# Side-chain replacements in a minibinder against a nuclear transport factor 2 family protein

The target is a nuclear transport factor 2 family protein from Betaproteobacteria, possibly a single domain of it: MSNPSIEQPLTGRTLQATSHESECEAIRSIERTRLTALVEGNIKDARPIHASEFQLITPIGMTLSKDQYLGAISAGVLKYHAWDPKHIDVRLNGPVAVIRYQSSMEVTFGPHYIPRTEYWHTDIYESSEDTWQIVWSQATEIRPVD

The starting design is an 84-residue minibinder: NRELEELKALLEMYMYMLVAIAAAINQLEDEIEEEEEKSGSGSGSGSIKSLKEELKELKALLELFMRIAEAAWEEYKELRREQQ

In silico complex, binder last:
């Protein structure tokens, strides 16, 4: 069970640091939920996490709007077979959070099957009315060094 | 090789077309859901029936372009193998 003595109200400075860490962890949780929904093709769960102005930039430079992205998944044009994030670094500043992480991802996009490949992901979340949504996502392939 | 570059350009075009059709399907599905919620019981209004027919046509078009894109990708892979 939790230790009651460490659950005391915190001072303003300590409370602020705890609130910051708690908010960073909330962002990590939202991202993991987003990835799970995308891999499962669960558009109902994915849709509210994406801002209406959301844009994805794919590793080959093709850009997709929210409707294009989620529509492609819903229609079976884009299928994530796996998307396994490593530790998610969060830079939180007011209503903006920038996250960065590496993942192992396996995907089919149209006629193209891309086997498990390593990527860096940079995503930007914005808070509006106490709700965090992803506004930008960009992936960069990690190519082996010869 | 010009033939390989032409197939690559076609594949790129097909990818954009697939994404565009998928977006249209998604938007139409949302529109139908909203109309059905407004009528409460899904009262088959002429508008909803027309939207569902359009949706069926878009899905058929998506399937067609998926098959075309798949064939082009197989041709590209075969041509690339023959040139190695």
């Amino acid at each position: 069970m939790s230790n009651p003595s460490i659950e005391q109200p915190l001072t303003g400075r300590t409370l602020q640091a705890t609130s910051h860490e708690s908010e960073c962890e909330a962002i990590r949780s939202i991202e993991r939920t987003r990835l799970t929904a995308l891999v499962e093709g669960n558009i109902k769960d994915a849709r509210p996490i994406h801002a209406s102005e959301f844009q994805l930039i794919t590793p080959i430079g093709m850009t997709l709007s929210k409707d294009q992205y989620l529509g492609a998944i819903s229609a079976g044009v884009l299928k994530y077979h796996a998307w396994d994030p490593k530790h998610i670094d969060v830079r939180l500043n007011g209503p903006v959070a920038v996250i960065r992480y590496q993942s192992s991802m396996e995907v089919t996009f149209g006629p193209h099957y891309i086997p498990r490949t390593e990527y860096w992901h940079t995503d930007i979340y914005e808070s509006s009315e106490d709700t965090w949504q992803i506004v930008w996502s960009q992936a960069t392939e990690i190519r082996p060094v010869d | 090789n010009r033939e390989l570059e032409e197939l690559k350009a076609l594949l790129e075009m097909y990818m954009y077309m697939l994404v565009a059709i998928a977006a249209a399907i998604n938007q139409l599905e949302d529109e139908i859901e909203e109309e059905e919620e407004k009528s409460g019981s899904g009262s088959g209004s002429g508008s909803i029936k027309s939207l569902k027919e359009e949706l069926k046509e878009l899905k058929a078009l998506l399937e067609l372009f998926m098959r075309i894109a798949e064939a082009a990708w197989e041709e590209y892979k075969e041509l690339r193998r023959e040139q190695q």

The binder lays two helices across the site. Helix 1 covers the target's strand residues M62, L64 and F109, then runs along a helical surface, where binder N26 and D30 meet target R47 and binder Q27 meets target D67. Helix 2 rests on the target's loop residues V77, G110 and P111 and on neighboring H112.

All structures and effects on binding here are computed, judged from predicted interfaces rather than measured. Each mutant is made from the current lead, which at first is the starting design.

## Mutant 1: M15I

Against the target, the M15I mutant is predicted to perform far worse than the current lead. Methionine on helix 1 lies against target M62 and the stretch from F109 to H112. With isoleucine, no reliable bound arrangement emerges. A shorter, β-branched side chain probably cannot fit where flexible methionine does.

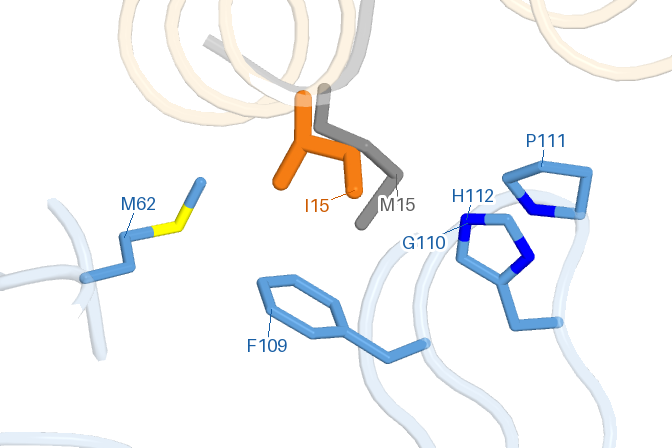
M15I, with the old side chain in gray, the new one in orange, and target M62, F109, G110, P111 and H112 in blue. Each close-up shows one of several predicted models, with close polar atoms joined by dashes; only those that persist from model to model count as bonds in the text.

## Mutant 2: W73V

For W73V, predicted affinity stays about level, and the lead is unchanged. Tryptophan on helix 2 covers target P111 and H112 and hydrogen-bonds to the P111 backbone; valine only rests against P111. The polar links from binder N26, Q27 and D30 also disappear, suggesting that these bonds are dispensable here.

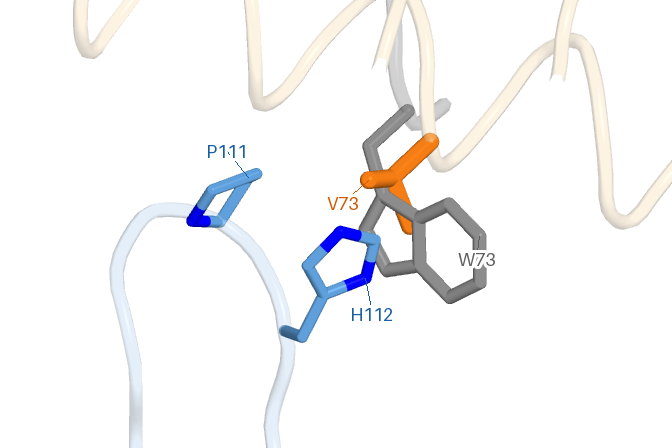
W73V beside target P111 and H112.

## Mutant 3: A23H

With the current lead as the baseline, A23H lowers computed affinity. Alanine on helix 1 touches target Q68, and histidine adds D67. However, binder V19 loses target M62, and binder N26 and Q27 lose their hydrogen bonds. The ring may prop the helix away from the surface.

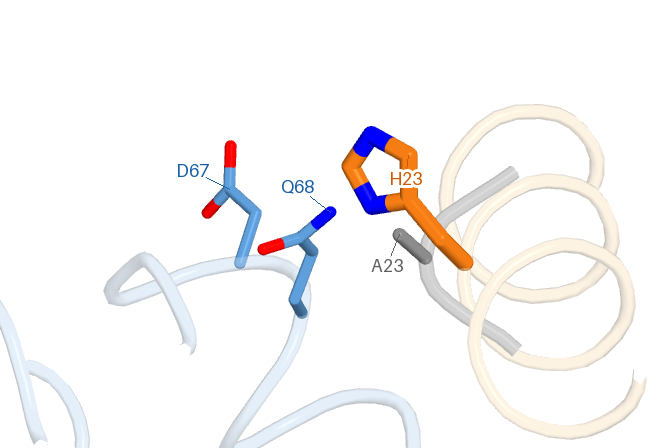
A23H beside target D67 and Q68.

## Mutant 4: L11T

L11T leaves the design an about equally good binder in the prediction and is not adopted. Leucine on helix 1 leans on target H112, whereas the smaller, polar threonine only grazes P111 and H112. Binder M66 gains target V77, while binder W73 loses its hydrogen bond. The leucine contact seems to contribute little.

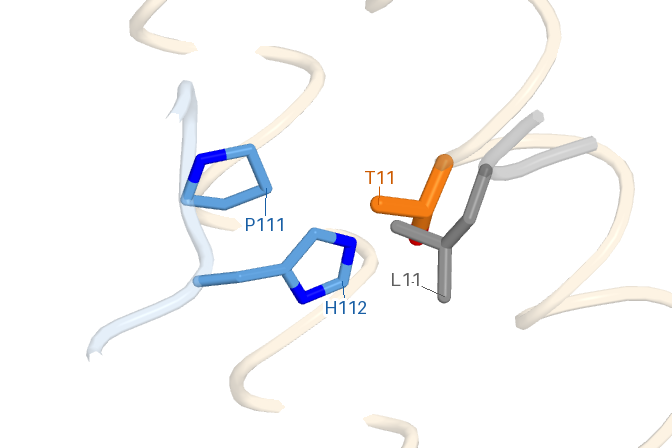
L11T near target P111 and H112.

## Mutant 5: Y16I

Carrying Y16I, the design is expected to bind more weakly than the current lead. Tyrosine on helix 1 lies against target M62, which isoleucine scarcely reaches. Hydrophobicity alone appears insufficient when the side chain is too short to span the gap.

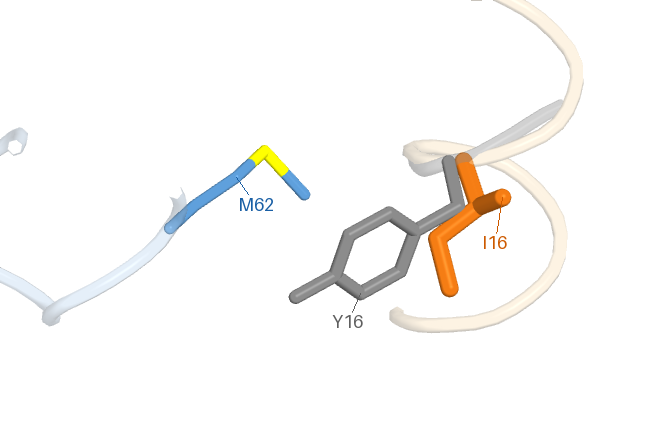
Y16I with target M62.

## Mutant 6: E70M

The E70M mutant is predicted to perform on par with the current lead, so glutamate stays. Both side chains reach from helix 2 to target P111. Proline offers a nonpolar ring, so the contact plausibly uses the carbon stem that both share, with little role for charge.

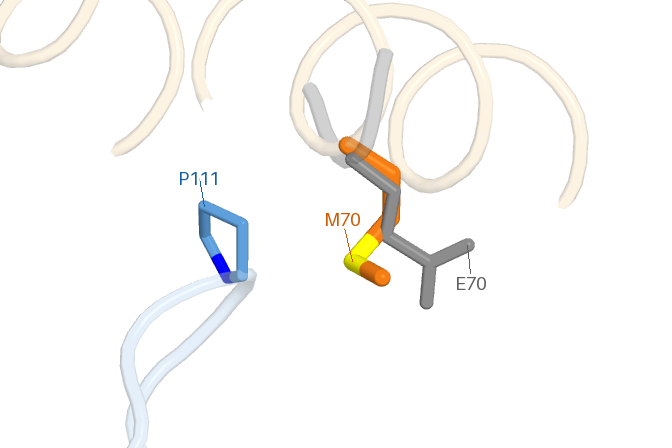
E70M with target P111.

## Mutant 7: Q27Y

For Q27Y, computed affinity falls relative to the current lead. Glutamine on helix 1 hydrogen-bonds to target D67, while tyrosine finds no lasting partner. Its rigid ring probably cannot place a donor near that carboxylate.

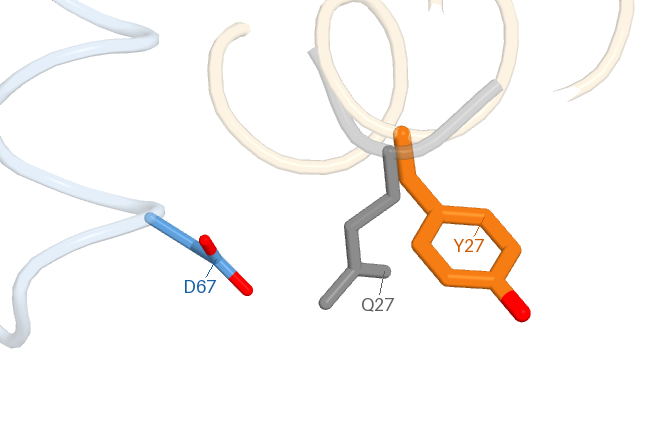
Q27Y with target D67.

## Mutant 8: Q27N

Q27N keeps predicted affinity near baseline and is not carried forward. Asparagine, one carbon shorter, loses the hydrogen bond and only brushes target D67. Losing that bond therefore seems insufficient to explain the tyrosine result; a modest amide may simply fit better than a large ring.

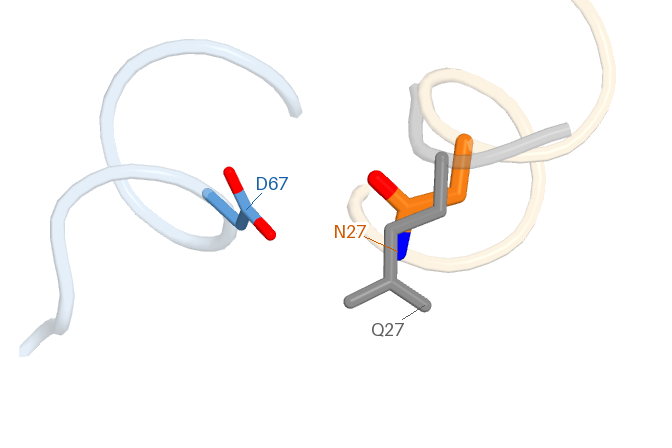
Q27N with target D67.

## Mutant 9: A22V

A22V leaves the design a far weaker binder in the prediction. Alanine on helix 1 sits against target G71 and A72, and with valine the binder cannot be placed with confidence. Such small target residues let helices approach closely, probably leaving no room for extra methyl groups.

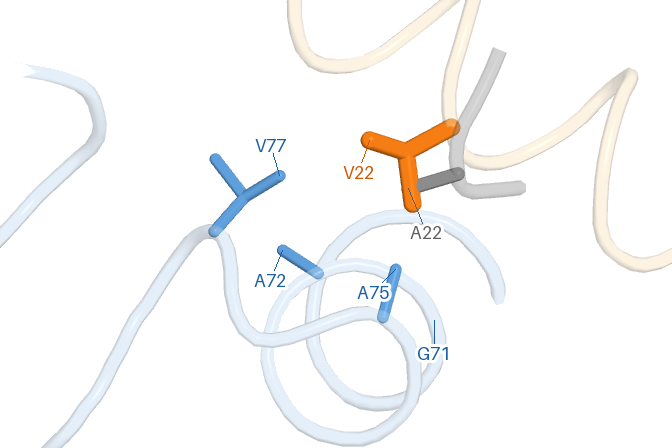
A22V with target G71, A72, A75 and V77.

## Mutant 10: A69V

With A69V, the design is expected to bind far more weakly than the current lead. This helix 2 position touches target P111 before and after, but binder E70 loses its own contact with that proline. Added bulk may disturb how the helix sits on the loop.

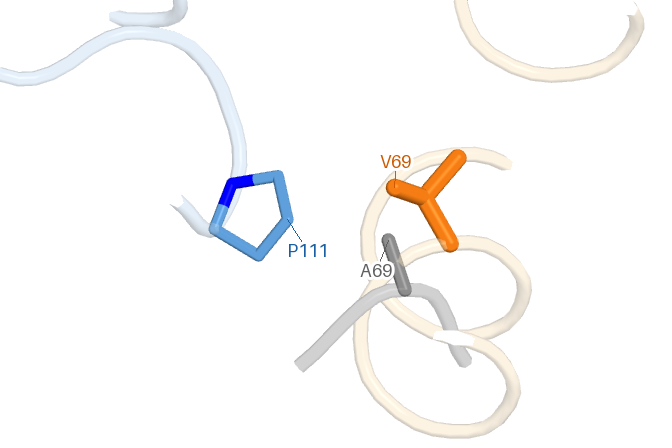
A69V beside target P111.

## Mutant 11: A69E

Against the target, A69E is predicted to perform far worse than the current lead. Glutamate keeps alanine's contact with target P111 and adds a hydrogen bond to H112. Yet binder M15 loses P111, and binder Q27 and W73 lose their hydrogen bonds. The new bond apparently cannot pay for the crowding.

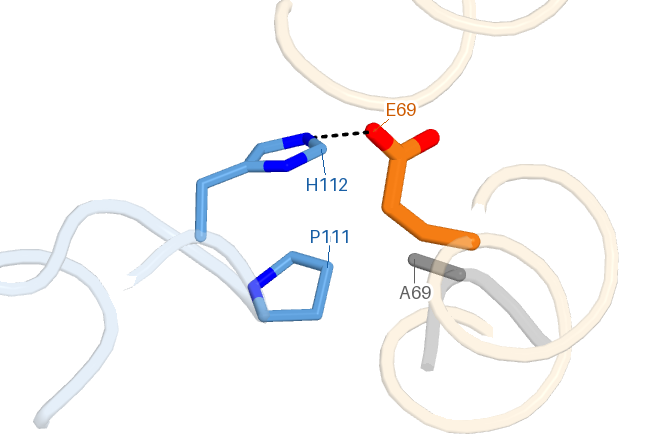
A69E beside target P111 and H112.

## Mutant 12: L18I

For L18I, modelled affinity falls. Leucine on helix 1 only skims target V77 and G110. Isoleucine settles against V77, as does binder M66. These added contacts do not explain the loss.

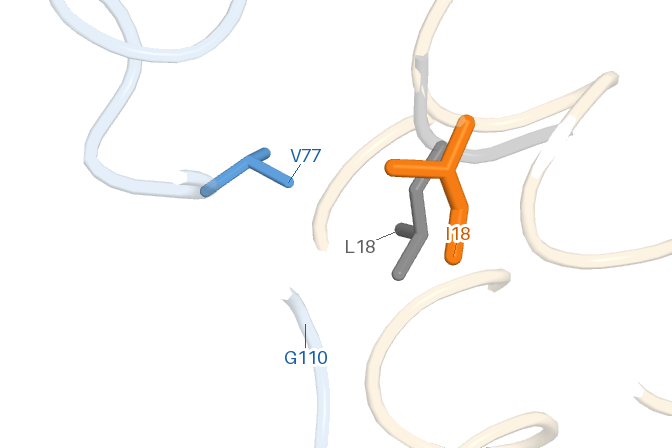
L18I near target V77 and G110.

## Mutant 13: M66Y

Relative to the current lead, M66Y sharply lowers predicted affinity. Methionine on helix 2 rests on target G110, and the mutant yields no dependable model of the complex. A stiff ring may be harder to accommodate against this loop than a flexible chain.

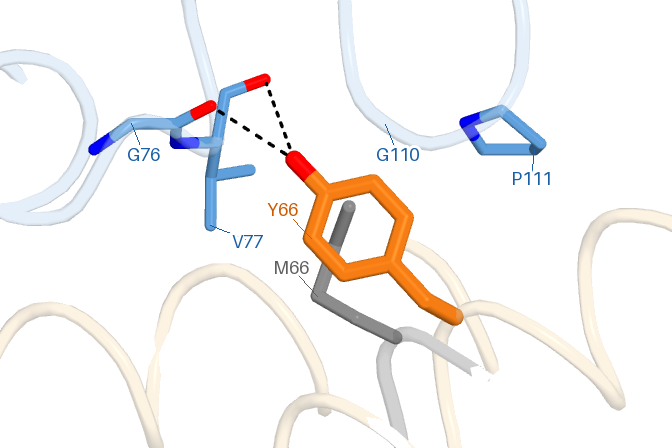
M66Y with target G76, V77, G110 and P111.

## Mutant 14: A69M

A69M leaves the design a much weaker predicted binder. Methionine still touches target P111, but binder M15 and E70 no longer do. Branched, charged and flexible replacements all fare badly here, which points to size as the shared problem.

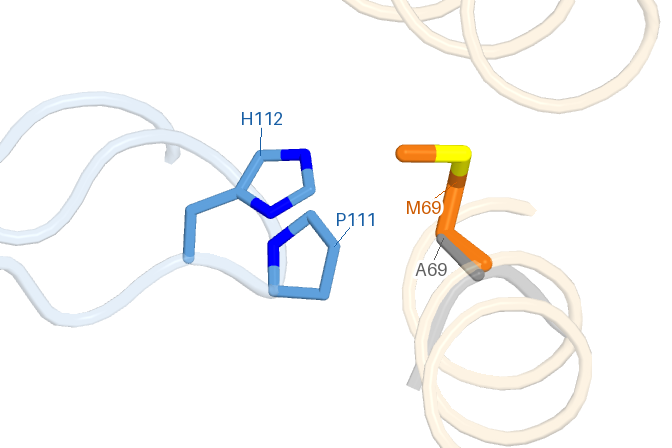
A69M beside target P111 and H112.

## Mutant 15: A23G

Carrying A23G, the design is expected to bind more strongly, and it becomes the current lead. Alanine presses on target Q68, whereas glycine makes only glancing contact with D67 and Q68. Glycine usually costs helix stability, but together with the histidine result, this suggests that removing bulk lets helix 1 sit more comfortably.

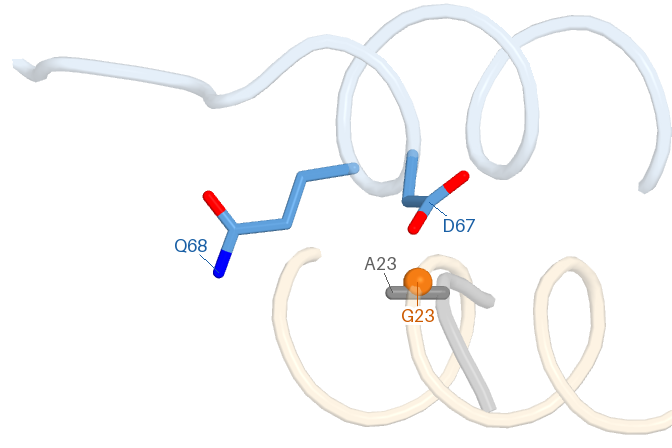
A23G beside target D67 and Q68.

## Mutant 16: M66Y

Made on the lead containing G23, the M66Y mutant is predicted to perform worse than that lead. Tyrosine keeps methionine's contact with target G110, hydrogen-bonds to its backbone and reaches V77. The penalty is milder than before, so the background seems to matter, but the contacts do not account for the remaining loss.

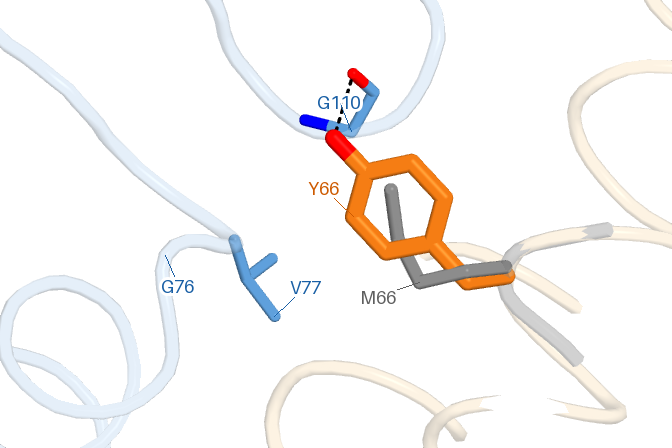
M66Y with target G76, V77 and G110.

## Mutant 17: Y16R

For Y16R, computed affinity stays roughly level, and tyrosine is retained. Arginine preserves the contact with target M62, although binder M15 loses its own. Its long carbon stem plausibly supplies the reach that isoleucine lacks.

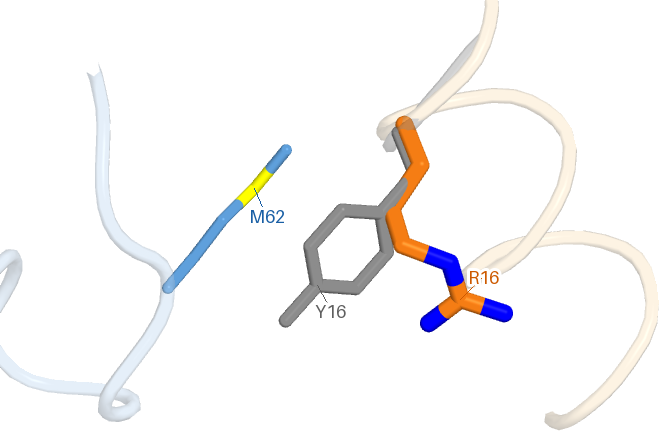
Y16R with target M62.

## Mutant 18: N26F

With the current lead as the baseline, N26F raises predicted affinity and is kept. In that lead, asparagine on helix 1 hydrogen-bonds to target D67 and touches G71. Phenylalanine gives up the bond and spreads across target I43, R47, D67, L70, G71 and S74, while binder A22 loses G71. Burying the ring against I43, L70 and the carbon portions of nearby polar residues probably outweighs those losses.

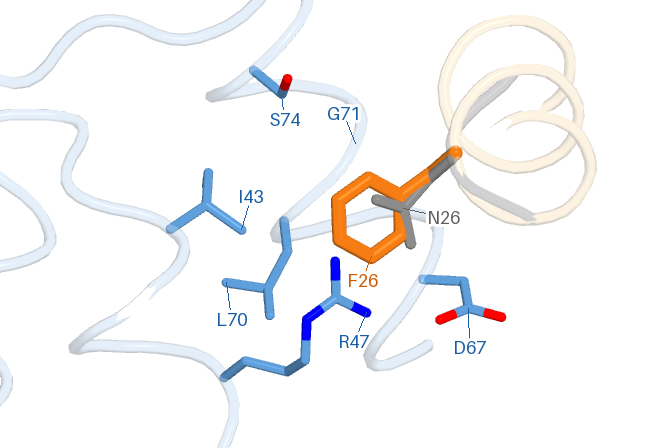
N26F with target I43, R47, D67, L70, G71 and S74.

## The final design

The best design overall carries A23G and N26F. Its interface is modelled with confidence, and it is predicted to bind far better than the starting design.

Final sequence: NRELEELKALLEMYMYMLVAIAGAIFQLEDEIEEEEEKSGSGSGSGSIKSLKEELKELKALLELFMRIAEAAWEEYKELRREQQ

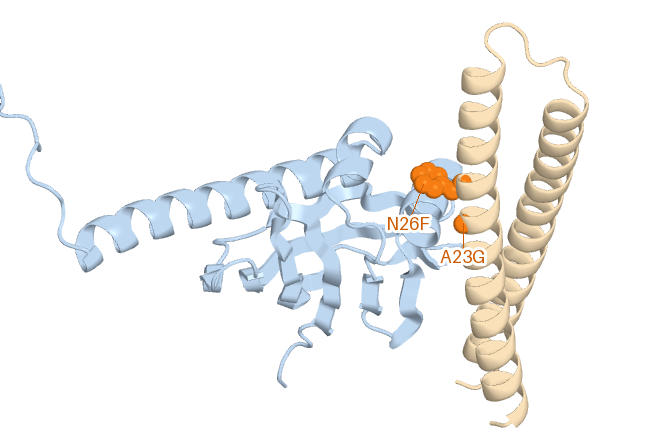
The whole final complex, with the target in pale blue, the binder in pale orange, and the replacements A23G and N26F as orange spheres.

## What this target wants from a binder

The predictions favor a largely nonpolar interface with closely matched side-chain sizes. On the binder, they favor phenylalanine at 26 for the patch around target I43 and L70, flexible methionines at 15 and 66 beside target G110, and a side chain at 16 long enough to reach target M62. Binder V19 and L62 add packing and D30 pairs with target R47, though none is tested by replacement.

Where the surfaces come close, the predictions favor very small binder residues: alanine at 22 and 69, and glycine at 23. Binder positions 11, 70 and 73 tolerate the replacements tried, and 27 accepts either amide.

The changes to avoid, by these predictions, are added bulk at binder positions 22, 23 and 69, isoleucine at 15, 16 and 18, and tyrosine at 27 and 66. A new hydrogen bond does not appear to rescue a side chain that fits poorly.